A tryptophan, set in a helix and flanked in sequence by charged and small hydrophobic residues, was the most distinctive residue of the site examined here. The target was a tetrapyrrole methylase domain-containing protein from an unclassified Pseudonocardia, possibly a single domain of it. All structures and effects on binding were computed, and none has been tested by experiment.

Target sequence: MTQPVLQTTNTLVGVGVGPGDPELVTAEVADLLATAEVVFVPVTAQAETGRAERTVLYYAEAWRVDPVVVAPPGCGRAPDAAAVQVAAWFAAHPGSTAVFATSGDPSVHPVFGRLAASVRVLLGALDLRFVPGNRAVRGEAS

Starting binder sequence: QSSIDFYKYYRKDYLKFAKMFKPSDENDIIRRIAYYIIFKKKYEKLYKKFRKKKKKKKKKKKN

The starting design, a 63-residue minibinder with two helices joined by a loop, could not be placed reliably on the target. Each trial mutated the binder and was compared with the template, meaning the best design up to that point.

## Trial 1

The mutations p.Tyr10Asn and p.Arg32His ranked lower than the template. The first replaced an aromatic ring in helix 1 with a small amide, and the second exchanged a long cation in helix 2 for a shorter, mostly neutral ring. Neither design docked reliably, so no contact could explain the decline.

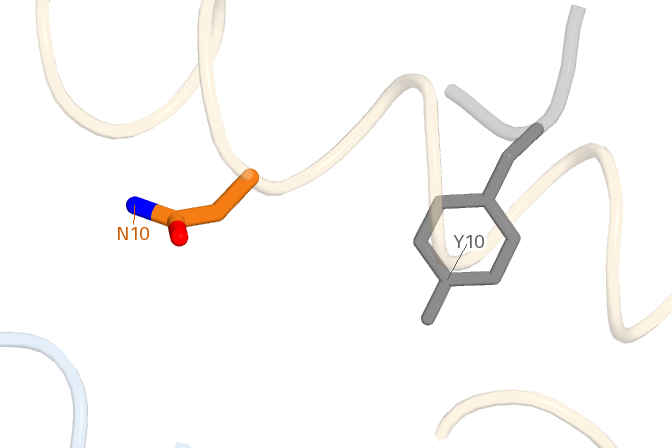
Close-up of p.Tyr10Asn with the old binder laid onto the new pose, showing the old side chain in gray and the new in orange, with no target residue (blue in the close-ups) near enough to draw. The close-ups each come from a single predicted structure, whose polar contacts are dashed; the discussion ignores those that don't recur across predictions.

## Trial 2

The pair p.Tyr36Leu and p.Lys40Arg was predicted to be deleterious. About one turn apart in helix 2, these mutations removed a ring with its hydroxyl and exchanged a compact amine for a broad guanidinium group. The binding mode remained undefined, and the template was kept.

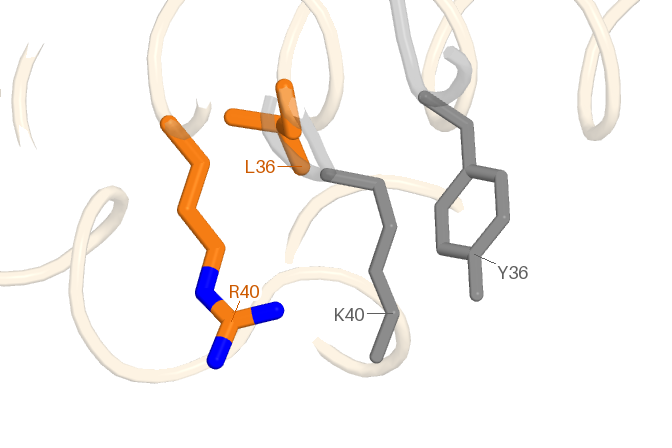
Close-up of p.Tyr36Leu and p.Lys40Arg, with the old binder laid onto the new pose and no target residue in range.

## Trial 3

Combining p.Ile4Leu with p.Arg11Thr was disfavored by the calculation. Both lay in helix 1. The first only rearranged a hydrocarbon side chain, whereas the second gave up a positive charge and much of its reach. Without a dependable pose, the cause stayed unknown.

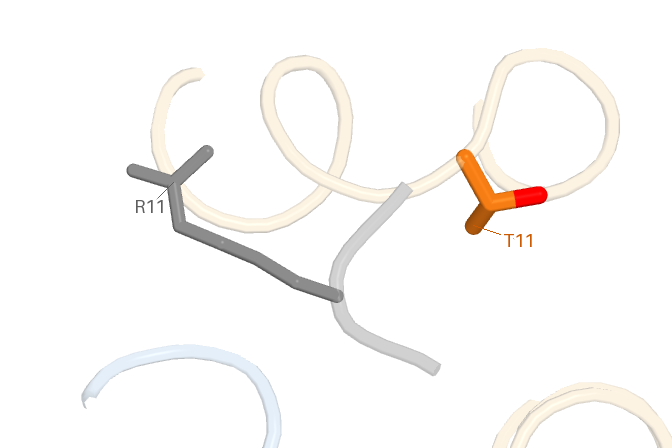
Close-up of p.Arg11Thr, with the old binder superimposed on the new pose and no target residue nearby.

## Trial 4

With p.Tyr7Lys and p.Lys40Arg, the design ranked lower. A flat aromatic surface in helix 1 became a flexible cation, adding charge to an already lysine-rich binder, while position 40 in helix 2 stayed positive. No credible interface emerged.

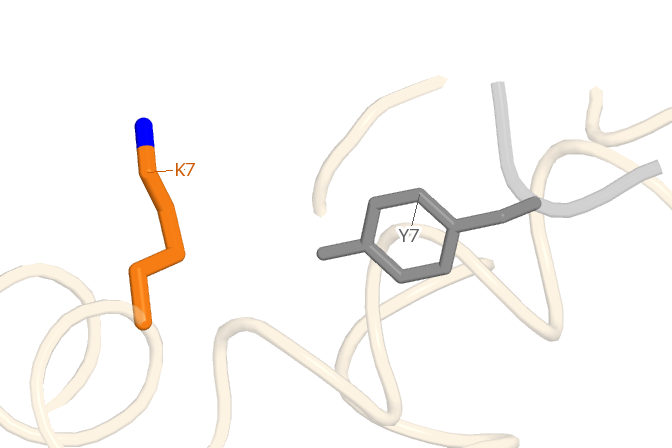
Close-up of p.Tyr7Lys, with the old binder laid onto the new pose and no target residue close enough to show.

## Trial 5

The mutations p.Leu15Phe and p.Arg32Tyr were predicted to weaken binding. Each helix gained an aromatic ring, in helix 2 at the cost of a charge. Such rings can bury a large area against a matching surface, but the model found no convincing placement for this binder.

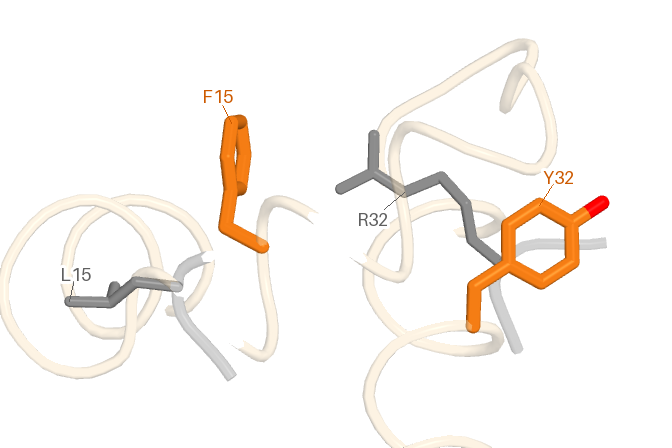
Close-up of p.Leu15Phe and p.Arg32Tyr, with the old binder overlaid on the new pose and no target residue in range.

## Trial 6

The calculation disfavored p.Tyr14Leu together with p.Ile29Val. Position 14 in helix 1 lost its ring and hydroxyl, and position 29 in helix 2 was shortened by a carbon. The smaller side chains left the binder's position as uncertain as before.

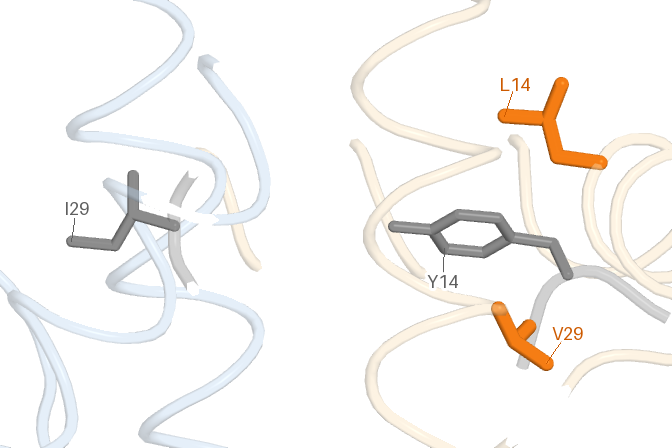
Close-up of p.Tyr14Leu and p.Ile29Val, with the old binder laid onto the new pose and no target residue nearby.

## Trial 7

The pair p.Ile37Leu and p.Glu44Gln was predicted to be roughly neutral. Both helix 2 mutations preserved size, one moving a branch point and the other replacing a negative charge with an amide. The pose remained unreliable, and the template was retained.

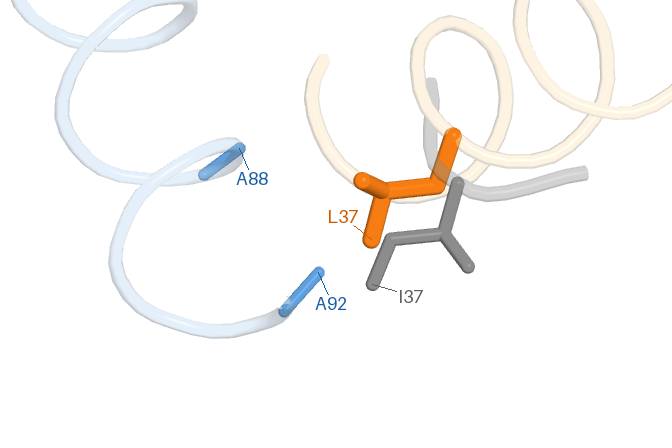
Close-up of p.Ile37Leu with target residues Ala88 and Ala92.

## Trial 8

A design carrying p.Leu15Val and p.Arg32Ile ranked below the template. Each helix received a β-branched residue, a type that generally suits helices less well than leucine or arginine. That may have contributed, but there were no trustworthy contacts to compare.

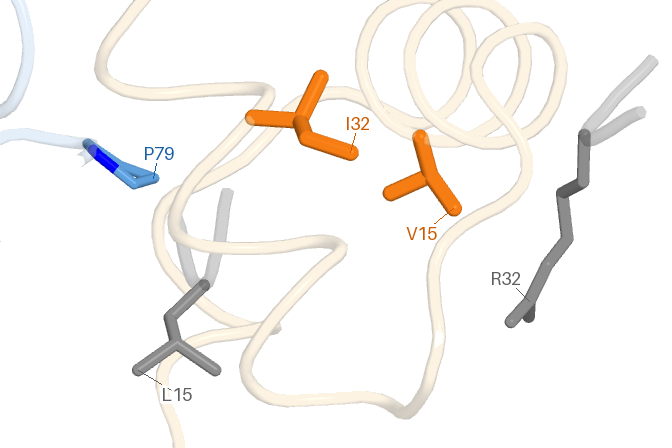
Close-up of p.Leu15Val and p.Arg32Ile with target Pro79, the old binder laid onto the new pose.

## Trial 9

Together, p.Pro23Ala and p.Ile29Leu were predicted to be deleterious. The first removed a backbone constraint from the loop, and the second reshaped a hydrophobic side chain early in helix 2. A looser loop was a possible cost, although no settled complex was available to support this.

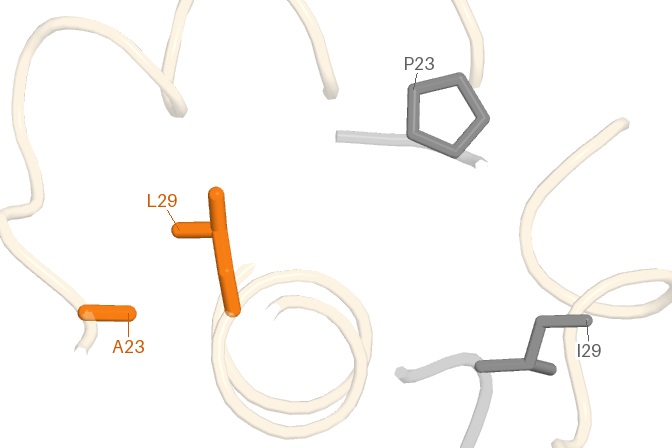
Close-up of p.Pro23Ala and p.Ile29Leu, with the old binder superimposed on the new pose and no target residue in range.

## Trial 10

The mutations p.Arg11Met and p.Lys40Phe were disfavored by the calculation. In each helix, a cation able to form salt bridges gave way to a hydrophobic residue. The added nonpolar surface produced no well-defined interface.

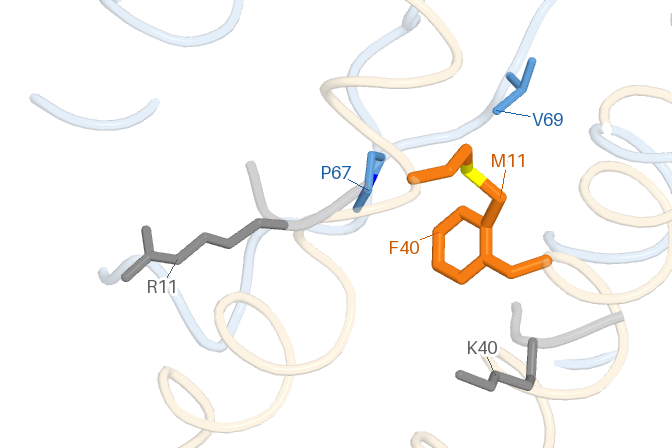
Close-up of p.Arg11Met and p.Lys40Phe with target Pro67 and Val69, the old binder laid onto the new pose.

## Trial 11

Pairing p.Ser3Val with p.Tyr14Leu lowered the ranking. Both mutations made helix 1 less polar, and the binder again lacked a reliable placement. Leu14 had now fared poorly with two different partners, which suggested, without proving, that it was a poor substitute for the aromatic residue.

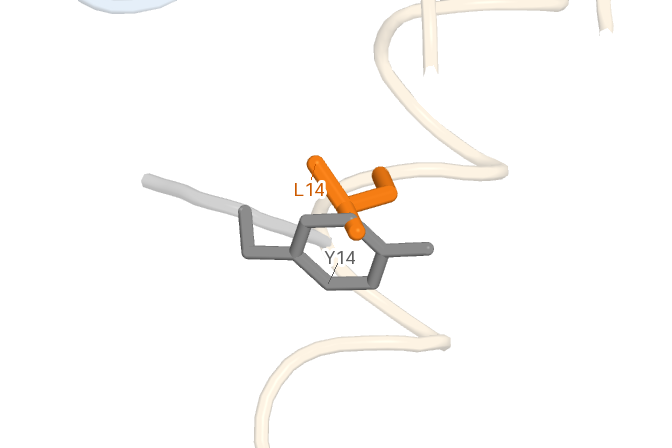
Close-up of p.Tyr14Leu, with the old binder overlaid on the new pose and no target residue nearby.

## Trial 12

The combination of p.Lys22Ile and p.Glu44Lys was predicted to be strongly beneficial and became the template. A defined complex appeared, in which binder Lys44 in helix 2 lay against target Trp63. Ile22, in the loop, made no persistent contact with the target.

Lysine can rest its hydrocarbon chain on an indole ring, and its charge plausibly suited a site containing target Glu61 and Asp66 better than glutamate did. The neutral result with Gln44 in trial 7 hinted that removing the negative charge was not enough. However, Ile22 could have acted indirectly through the loop, so neither mutation could be credited alone.

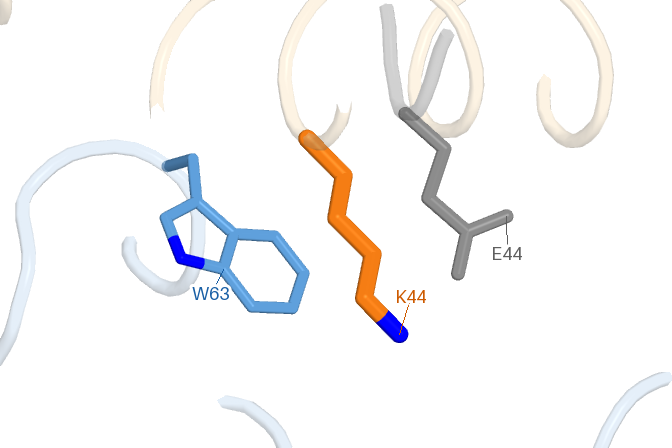
Close-up of p.Glu44Lys with target Trp63.

## Trial 13

The mutations p.Leu15Ile and p.Tyr47Thr ranked far lower than the new template. Binder Leu15 in helix 1 had rested on target Pro67, while Tyr47 in helix 2 had covered target Glu61 and Trp63. After the changes, the binder no longer docked reliably. Threonine was probably too short to replace the tyrosine ring, and isoleucine may have fitted the proline less well, but their effects were not separated.

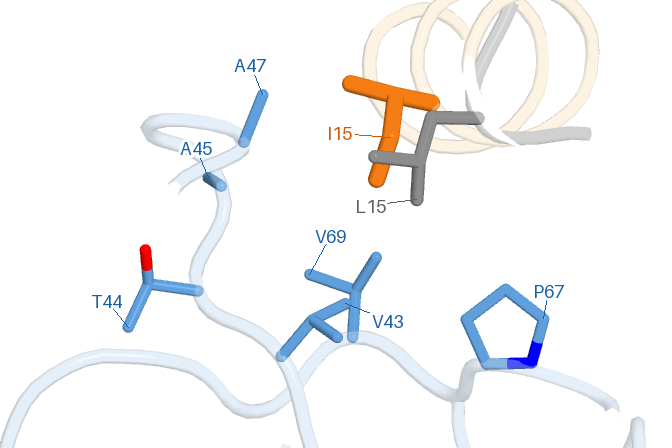
Close-up of p.Leu15Ile with target residues including Val43, Ala47, Pro67 and Val69.

## Trial 14

Introducing p.Tyr10Trp with p.Lys44Arg was predicted to weaken binding substantially. Binder Tyr10 had packed against target Trp63 and Val65, hydrogen-bonded to the backbone of both, and also bonded to Asp66. Trp10 lost these hydrogen bonds and lay against Asp66 and Pro67 instead, whereas Arg44 kept the contact with Trp63.

Elsewhere, binder Phe6 and Tyr7 left target Ala62, and Tyr14 lost its hydrogen bond to Asp66, although Lys40 gained packing there. The larger ring, lacking a hydroxyl, seemed the likelier source of the disruption, but a cost from Arg44 was not excluded.

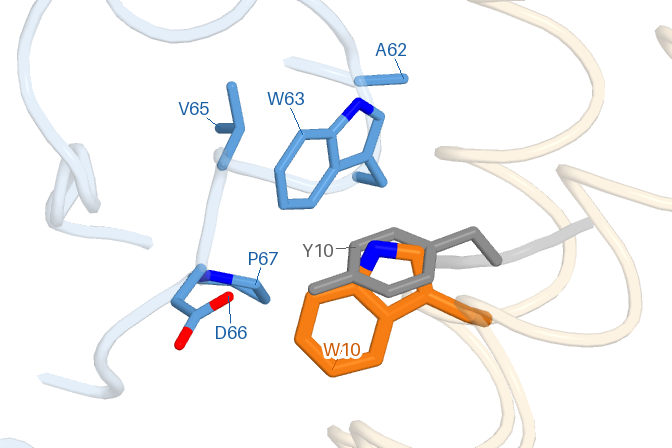
Close-up of p.Tyr10Trp with target Ala62, Trp63, Val65, Asp66 and Pro67.

## Trial 15

The pair p.Tyr10His and p.Ile37Leu was disfavored by the calculation. His10 kept none of the tyrosine's target contacts consistently, while Leu37 touched target Ala92 as isoleucine had. The binder shifted, with Ser3 bonding to the backbone of target Ala62 and Phe21 reaching target Ala81 and Val84. In exchange, binder Phe6 lost its packing on Ala62, Arg11 its packing on Glu53, and Tyr14 its hydrogen bond to Asp66.

Asparagine, tryptophan and histidine at position 10 had all appeared in lower-ranked designs. Although each came with another mutation, the pattern suggested a need for tyrosine's particular reach and hydroxyl.

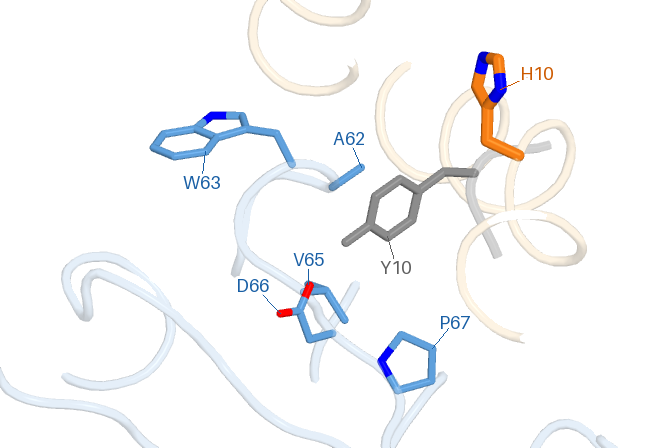
Close-up of p.Tyr10His with target Ala62, Trp63, Val65, Asp66 and Pro67.

## Trial 16

The mutations p.Pro23Gly and p.Lys40Arg were predicted to be strongly deleterious. Binder Lys40 had formed a salt bridge with target Asp66 and a hydrogen bond to the Trp63 backbone, and Arg40 preserved only the salt bridge. Loop position 23 had no stable target contact before or after.

The pose moved, giving Ser3 and Phe21 the same new contacts as in trial 15, while binder Tyr10 lost its hold on target Trp63 and Phe6 left Ala62. Charge alone therefore appeared insufficient at position 40, in line with trials 2 and 4, although the flexible glycine may also have unsettled the helices.

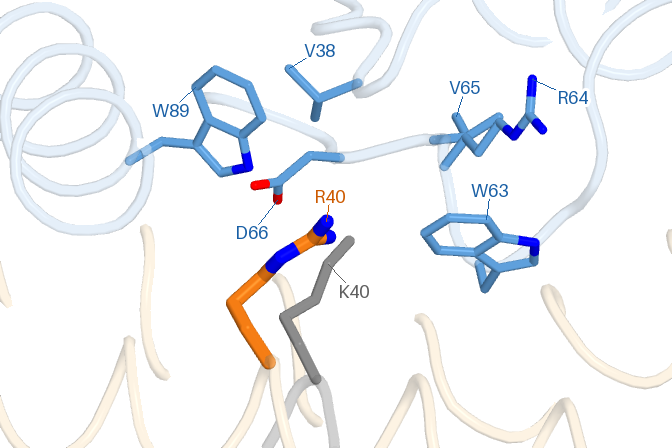
Close-up of p.Lys40Arg with target residues including Trp63, Arg64, Asp66 and Trp89.

## Trial 17

With p.Tyr14Phe and p.Ile33Val, the design ranked far higher and replaced the template. Phe14 in helix 1 gave up the tyrosine's hydrogen bonds to target Asp66 and Gln85 but still packed against Asp66, Pro67 and Gln85. In helix 2, Ile33 had touched only target Ala88, whereas the smaller Val33 also reached Ala91 and Ala92.

Binder Phe21 gained contact with target Val84 and Ala88, and Ile29 with Ala88, while Tyr10 lost its bond to the Val65 backbone. Trimming the side chains may have let the binder settle closer to this alanine-rich helix. The ring at position 14 apparently mattered more than the hydroxyl, consistent with the Leu14 results, but the gain belonged to the pair.

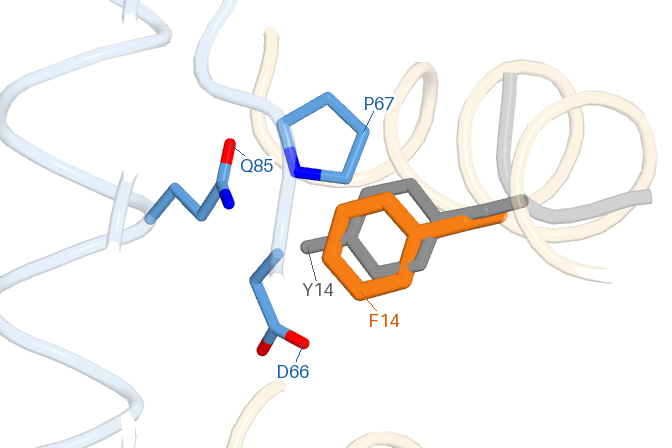
Close-up of p.Tyr14Phe with target Asp66, Pro67 and Gln85.

## Trial 18

The calculation strongly disfavored p.Arg32Val combined with p.Lys40Ile. In helix 2, binder Arg32 had lain against target Val84, and Lys40 had packed on Trp63 and Asp66, bonding to the backbone of the former and pairing with the charge of the latter. The mutant had no dependable pose. Isoleucine could supply neither polar interaction, and valine lacked arginine's reach, so either mutation may have contributed.

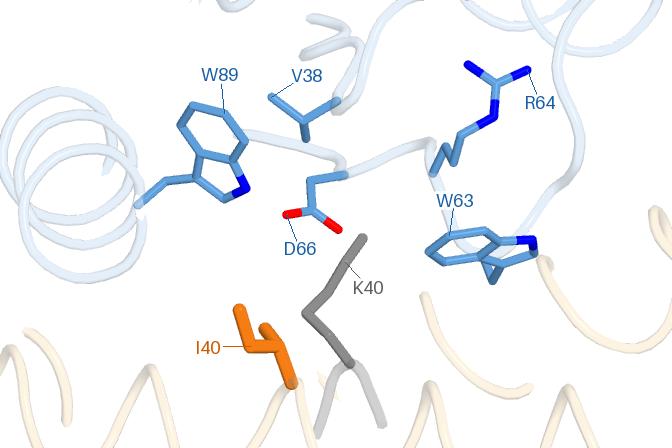
Close-up of p.Lys40Ile with target residues including Trp63, Arg64, Asp66 and Trp89.

## The resulting design and the target's preferences

The best design was that of trial 17, carrying p.Tyr14Phe, p.Lys22Ile, p.Ile33Val and p.Glu44Lys. It ranked far higher than the start and had a confidently predicted interface.

Final binder sequence: QSSIDFYKYYRKDFLKFAKMFIPSDENDIIRRVAYYIIFKKKYKKLYKKFRKKKKKKKKKKKN

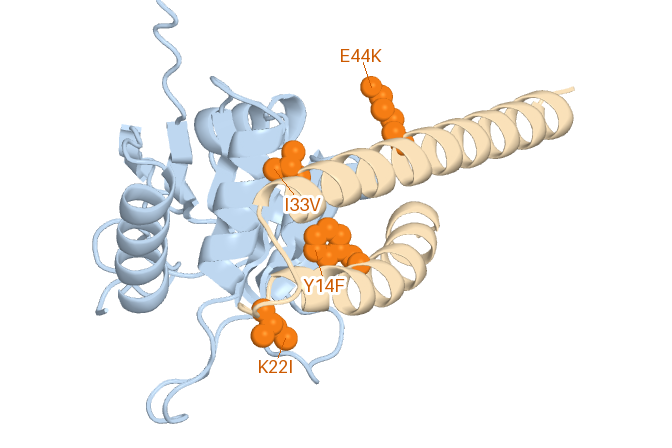
The whole final complex, with the target in pale blue, the binder in pale orange and the side chains that differ from the start as orange spheres.

The predictions favored a binder that surrounded target Trp63 with aromatic rings and long lysine chains, supplied by Tyr10, Lys40, Lys44 and Tyr47. Tyr10 and Lys40 also bonded to its backbone and to target Asp66, which accepted a further hydrogen bond from binder Tyr36. On one flank, target Glu53 was met by a hydrogen bond from binder Tyr7 and a salt bridge from Arg11, while Phe6 and Tyr7 covered target Ala62.

Elsewhere, the models favored closely fitting nonpolar side chains. Binder Phe14 and Leu15 lay on target Pro67. Phe21, Ile29, Val33, Ile37, Tyr36 and Arg32 lined the target helix running from Ala81 to Ala92, with the compact valine facing its alanines.

The calculations argued against replacing binder Tyr10 or Lys40, even with similar residues, and against losing the rings at positions 7, 14, 36 and 47. Designs that altered Arg11, Leu15, Pro23 or Arg32 also ranked lower. Because every trial changed two residues, and many lacked a reliable pose, these predicted preferences were firmer for combinations than for any single position.